# A minibinder for the sheet face of a peanut cystatin

The binder covered a sheet on a cystatin domain-containing protein from Arachis hypogaea. This surface set hydrophobic side chains beside a row of glutamines, with loops along its edges.

Target sequence: MATPSTEIIGGWNVIKDLSSPTVTEVAIFAIEKGSTDLKLERVLHGQSQVVSGFQYLLVLSATTGNESNKYLAIVLQPANKESELIFFAPYLI

The starting minibinder had 90 residues and laid its first two helices against the sheet.

Starting sequence: MESEEEIEAAILRILARFYQRLRENRKFNREVMEEIIREAQEIAAKIYEAAERGETTVTVTITTKNPKGRELLEELFRELQRFLRRVLSQ

Folding the sequences together gives this model.
């Protein structure tokens, strides 16, 4: 019996251009879905994986008022479907 | 000896693979998955701190009640402990 799966096409790849429009758009999506008052400051680390679309693991800096904090975000971006925020919380590492 | 940045990046790659295993498991709804990922980050943070202090002993408490989630978190902890020992033996 075949198990249901997301097709894994490659391993996780560390993102080299953290300021690209693609990565920035994903980070903004995560901030907007994961918070009410945060504004993205910078992407500090990112990884992506091809899975019939993409999934991302990002470390972000974001501000509320004058305070800047770090967050861990996991976003699933399926091919031809709306993106989904999987995880968003303060970064503990 | 690896830099703090290299250690952090390696731990994050281990977390990414852990999340992949969670996603492949159809027994988790969104809330349970989020709970398990939160505990995974807590474990990873403790391993990072231990690496910074040069300590090989890390104690964690897994609070999720989902049996498969506990199993996966225990496997993650063992993988992170092996990573910690390897880094500190250099």

All structures and binding outcomes here were computed predictions, and none was measured in an assay. Each mutant was made from, and compared with, the parent sequence, meaning the best design up to that point. Target residues are marked as such, and all others belong to the binder.

## 1. Q20R/R30Q/I37V

As I read the prediction, Q20R/R30Q/I37V was a loss for binding. On helix 1, R20 hydrogen-bonded to target Q55 instead of Q49. On helix 2, Q30 lost the bond to the target L85 backbone, and the smaller V37 no longer reached target I74. The binder also shifted, obscuring each change's role.

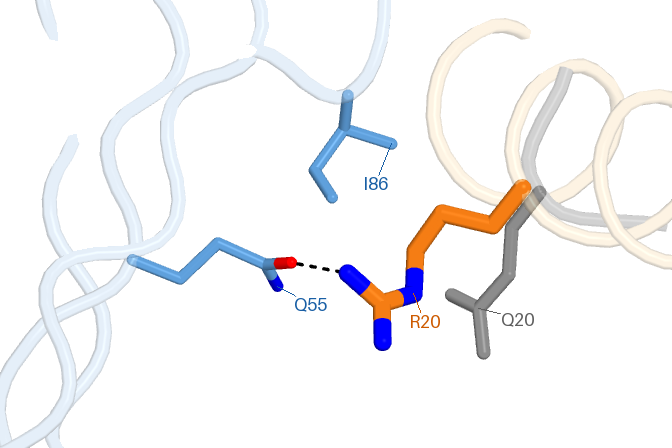
Q20R near target Q55 and I86, with the old binder laid onto the new pose, the old side chain gray, the new one orange and target residues blue. Each close-up shows one of several predicted models, with close polar atoms joined by dashes; some don't hold up in repeat predictions, and the text doesn't count them.

## 2. L15H/R17L/R26E

L15H/R17L/R26E: predicted binding deteriorated sharply versus the parent sequence, and no reliable pose emerged. On helix 1, L15 had grazed target L57 and I93, and R17 target W12, while loop residue R26 had no lasting contact. A polar histidine may have suited that hydrophobic spot poorly.

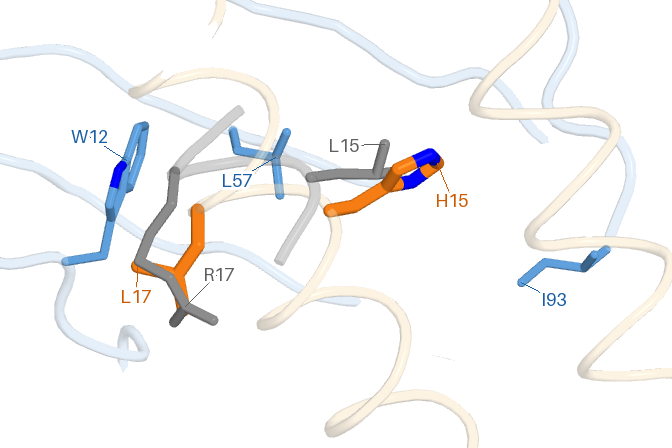
R17L and L15H with target W12, L57 and I93.

## 3. L12N/A44L/A45M

Per the model, L12N/A44L/A45M probably lowered affinity greatly. The binder could not be placed with confidence. Asparagine put a polar group where L12 had rested against target H45, V59 and Y91, and the larger helix 2 residues may have crowded target L92 and I93.

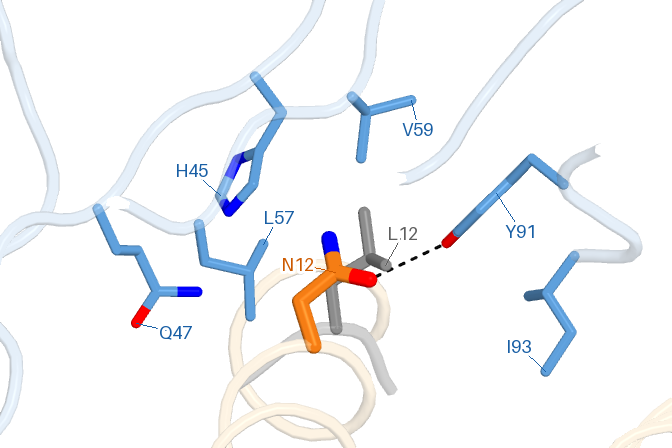
L12N with target H45, Q47, V59 and Y91.

## 4. L12V/A16S/R17V

With L12V/A16S/R17V, recognition of the target was predicted to deteriorate severely. The pose was again uncertain. Valine favors helices less than leucine or arginine does, and serine may have disturbed the close fit of A16 against target W12.

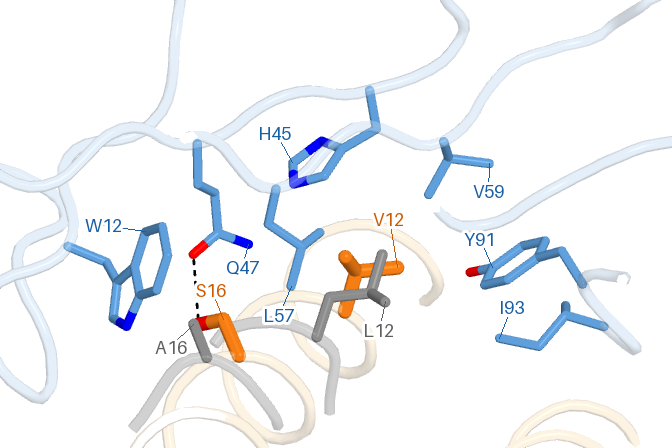
L12V and A16S with target W12, H45, Q47 and V59.

## 5. E24A/V32L/I37F

For the E24A/V32L/I37F mutant, computed affinity held steady, so the parent sequence stayed. The larger F37 kept target I74 and F87 and also reached L72, without evident benefit. Positions 24 and 32 had no lasting target contact before or after.

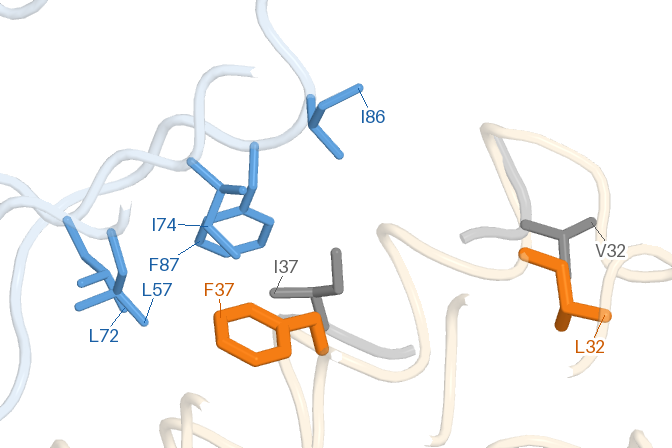
I37F and V32L with target L72, I74 and F87.

## 6. Q20E/R38Y/Q41N

I read Q20E/R38Y/Q41N as a predicted loss for binding. E20 touched target Q49 without the former hydrogen bond, and Y38 only brushed target F87. Q41 had bonded to the backbones of target P90 and L92, but N41 kept only the first bond, perhaps because it was shorter.

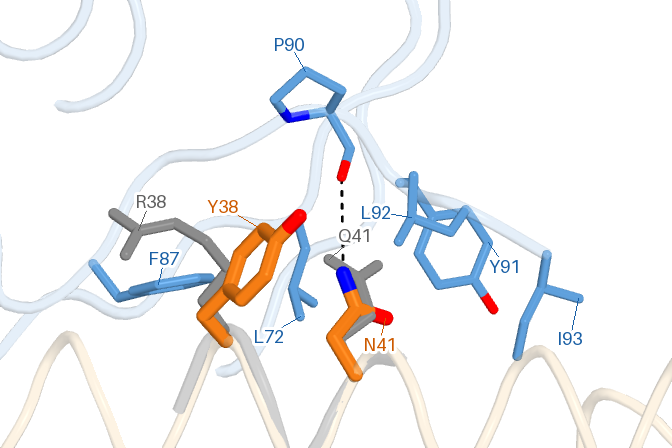
Q41N and R38Y with target F87, P90 and L92.

## 7. A9N/L12I/R13K

A9N/L12I/R13K: modelled binding fell far below that of the parent sequence. N9 gained a hydrogen bond to target H45, and K13 remained peripheral. I12 lost contact with target V59 and Y91 and the backbone bond to target Q47, suggesting that leucine's shape mattered.

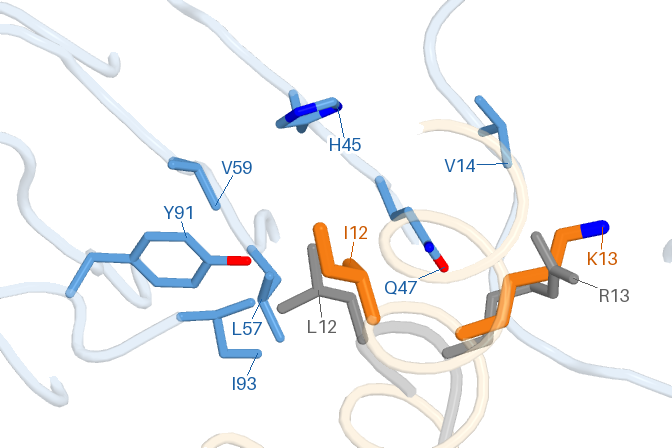
L12I and R13K with target V14, H45, Q47 and V59.

## 8. R21Q

According to the model, R21Q probably lowered affinity. Neither side chain at this helix 1 position held a target contact, and R23 even gained a hydrogen bond to target Q55. The contacts did not explain the result.

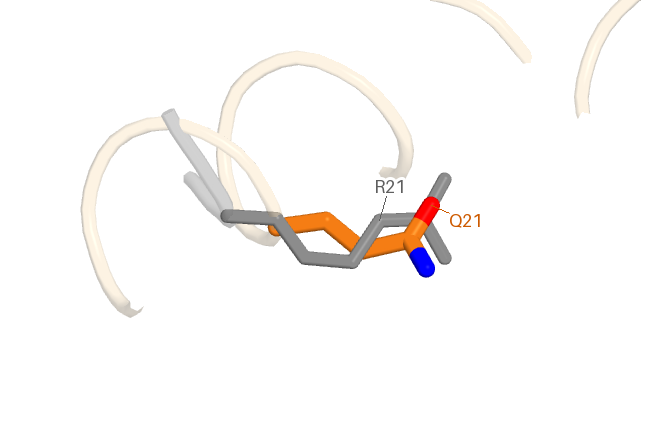
R21Q, with no target residue near enough to draw.

## 9. A9T/R13L/Q20D

With A9T/R13L/Q20D, recognition was predicted to improve, and this became the parent sequence. T9 settled against target H45, and L13 against target W12, V14 and Q47, where their predecessors had made little contact. D20 left target I8 but hydrogen-bonded to target W12 and Q55 as well as Q49. Both packing and polar bonds could have contributed.

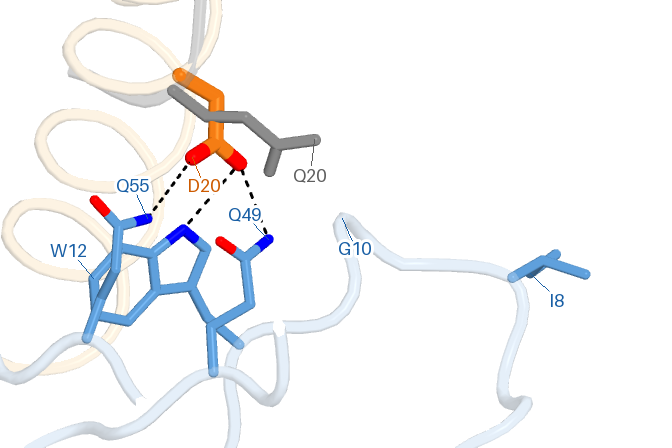
Q20D with target I8, W12, Q49 and Q55.

## 10. D20L/I37K/R38K

For D20L/I37K/R38K, predicted affinity declined steeply, leaving no trustworthy pose. Leucine could not make the side-chain hydrogen bonds of D20, and K37 introduced a charge where isoleucine had met target I74 and F87. Either could have outweighed the conservative R38K.

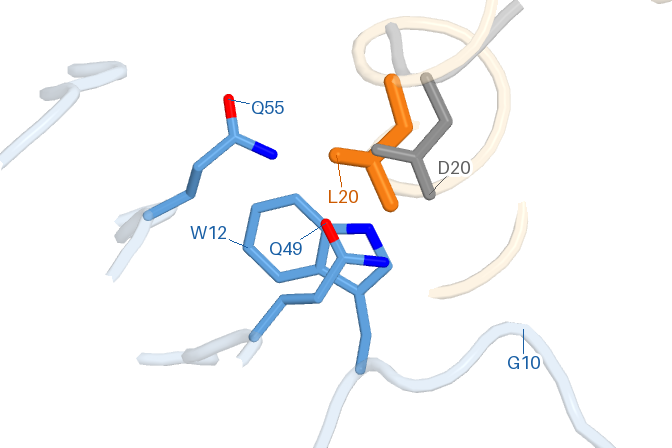
D20L with target W12, Q49 and Q55, the mutant laid onto the earlier design's pose.

## 11. Y48K

To my eye, Y48K was a non-event for predicted binding, and it was not kept. Lysine on helix 2 leaned on target I93 as tyrosine had, so an aromatic ring seemed unnecessary there.

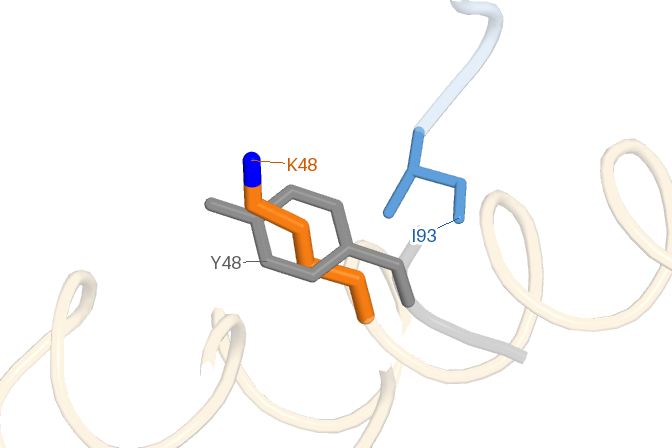
Y48K beside target I93.

## 12. D20L

D20L: computed binding deteriorated sharply versus the parent sequence. Leucine touched target Q49 but gave up the hydrogen bonds to target W12, Q49 and Q55. Because this change came alone, it suggested that the indole and amides of this patch needed a polar partner.

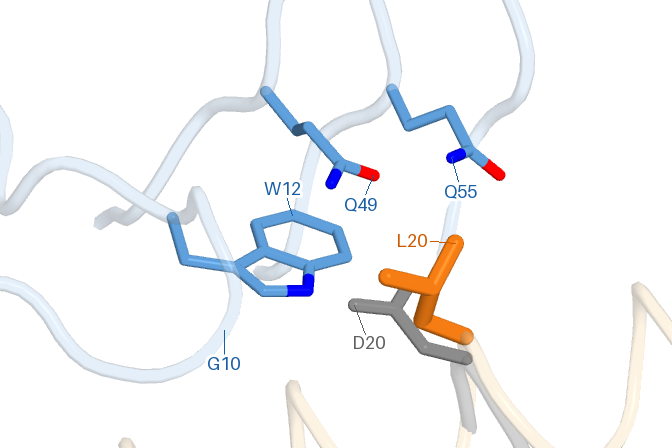
D20L with target G10, W12, Q49 and Q55.

## 13. L12I/R23M/E42R

Per the model, L12I/R23M/E42R probably cut affinity greatly. M23 lost the arginine's hydrogen bond to target Q55, while position 42 still only skimmed target L92. I12 kept target H45, but neighboring T9 and L13 lost packing, hinting that helix 1 sat less well.

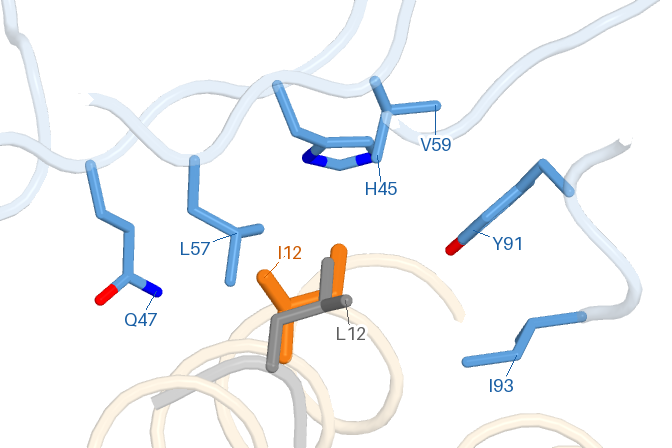
L12I with target H45, Q47 and V59.

## 14. R23L/I37W/Q41M

With R23L/I37W/Q41M, recognition was expected to continue about unaltered, and the parent sequence stayed. L23 lost the bond to target Q55, and M41 those to the target P90 and L92 backbones. New hydrophobic contacts, W37 with target L72 and M41 with target I93, may have compensated.

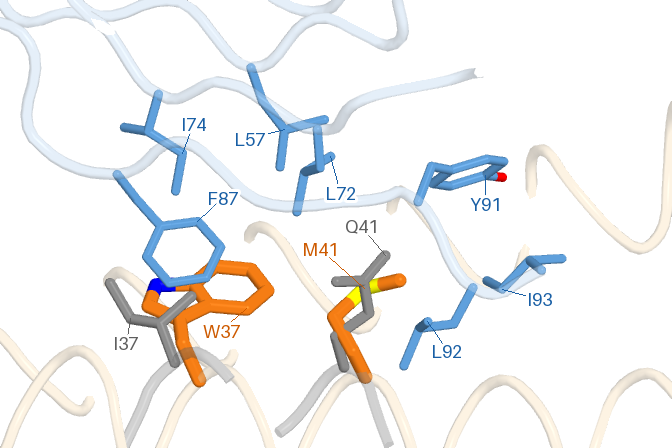
Q41M and I37W with target L72, F87, L92 and I93.

## 15. R38I

For the R38I mutant, predicted affinity improved, and the change was carried forward. Both side chains lay against target F87, but a compact hydrophobic one plausibly suited the ring better. Elsewhere, L12 regained target V59 and I37 lost target I74.

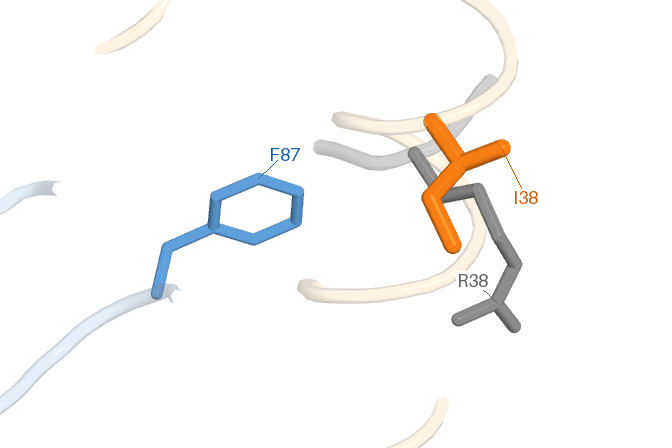
R38I beside target F87.

## 16. T9L/Y19K/I38L

As I saw it, T9L/Y19K/I38L was a large predicted loss for binding. L9 and L38 kept their partners, target H45 and F87. On helix 1, K19 still bonded to target Q55 and touched I74, but lost tyrosine's packing against target Q55 and I86. The missing ring was a plausible cause.

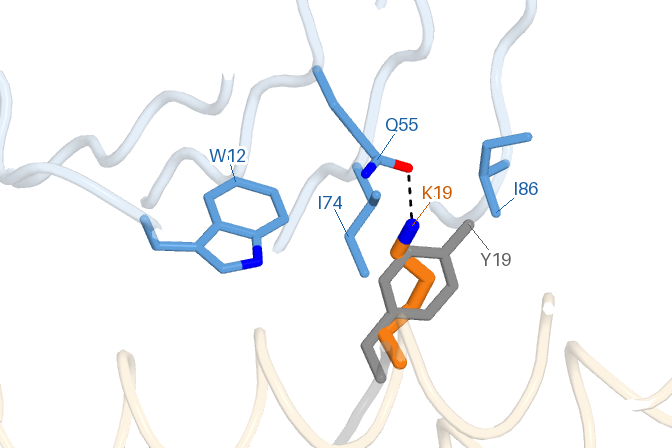
Y19K with target W12, Q55, I74 and I86.

## 17. A16G/A45G/G69A

A16G/A45G/G69A: modelled binding improved over the parent sequence, and all three changes were kept. G16 retained the backbone bond to target W12 but lost the packing, G45 only grazed target L92 and I93, and A69 on helix 3 made no lasting target contact. The contacts did not explain the gain, though alanine may have steadied helix 3.

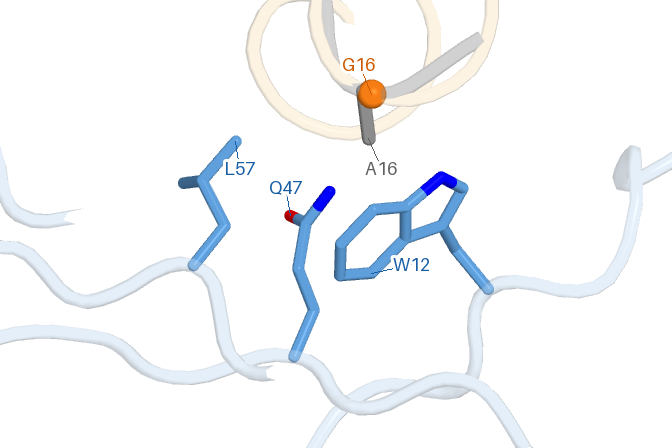
A16G with target W12, Q47 and L57.

## 18. I37M

Per the model, I37M probably did not alter affinity, and it was not adopted. Methionine rested on target F87 just as isoleucine had, consistent with a site that accepted several hydrophobic shapes.

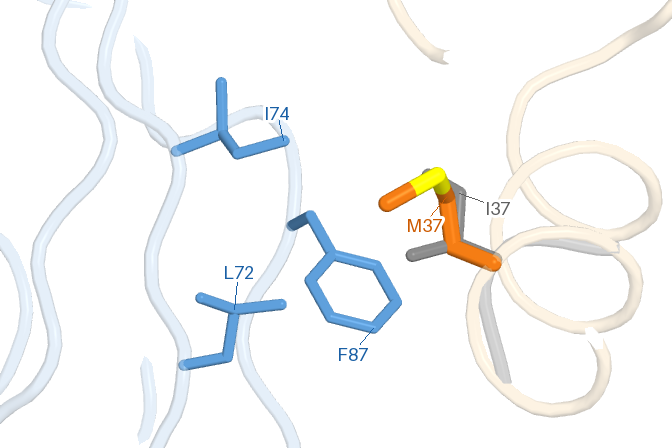
I37M with target L72, I74 and F87.

## The final design and what the target wanted

The best design was mutant 17, which carried A9T/R13L/A16G/Q20D/R38I/A45G/G69A. It had a confidently modelled interface and was predicted to bind far better than the start.

Final sequence: MESEEEIETAILLILGRFYDRLRENRKFNREVMEEIIIEAQEIAGKIYEAAERGETTVTVTITTKNPKARELLEELFRELQRFLRRVLSQ

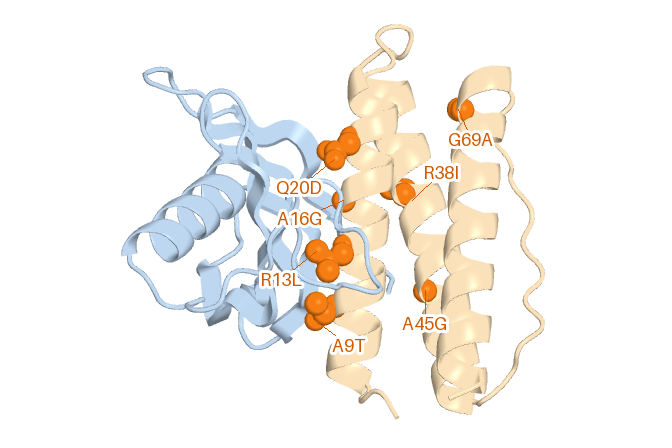
The final complex, with the target pale blue, the binder pale orange and side chains that differ from the start as orange spheres.

On helix 1, the predictions favored leucines at 12 and 13, covering target H45 and V59 and target W12 and V14 respectively. They also favored a small residue at 16 beside target W12, tyrosine at 19 over target I74 and I86, and a short hydrogen-bond acceptor, aspartate, at 20 facing target W12 and Q49. Of these positions, only 20 was changed alone.

On helix 2, they favored hydrophobic side chains around target F87, with isoleucine at 38 and some freedom of shape at 37. Q41 bonded to the target P90 and L92 backbones, although methionine was tolerated alongside other changes.

The clearest thing to avoid was leucine at 20. Every mutant that replaced L12 or put lysine at 19 or 37 was also predicted to bind far worse, though each carried other changes. The predictions also favored keeping R21, despite its lack of a lasting target contact.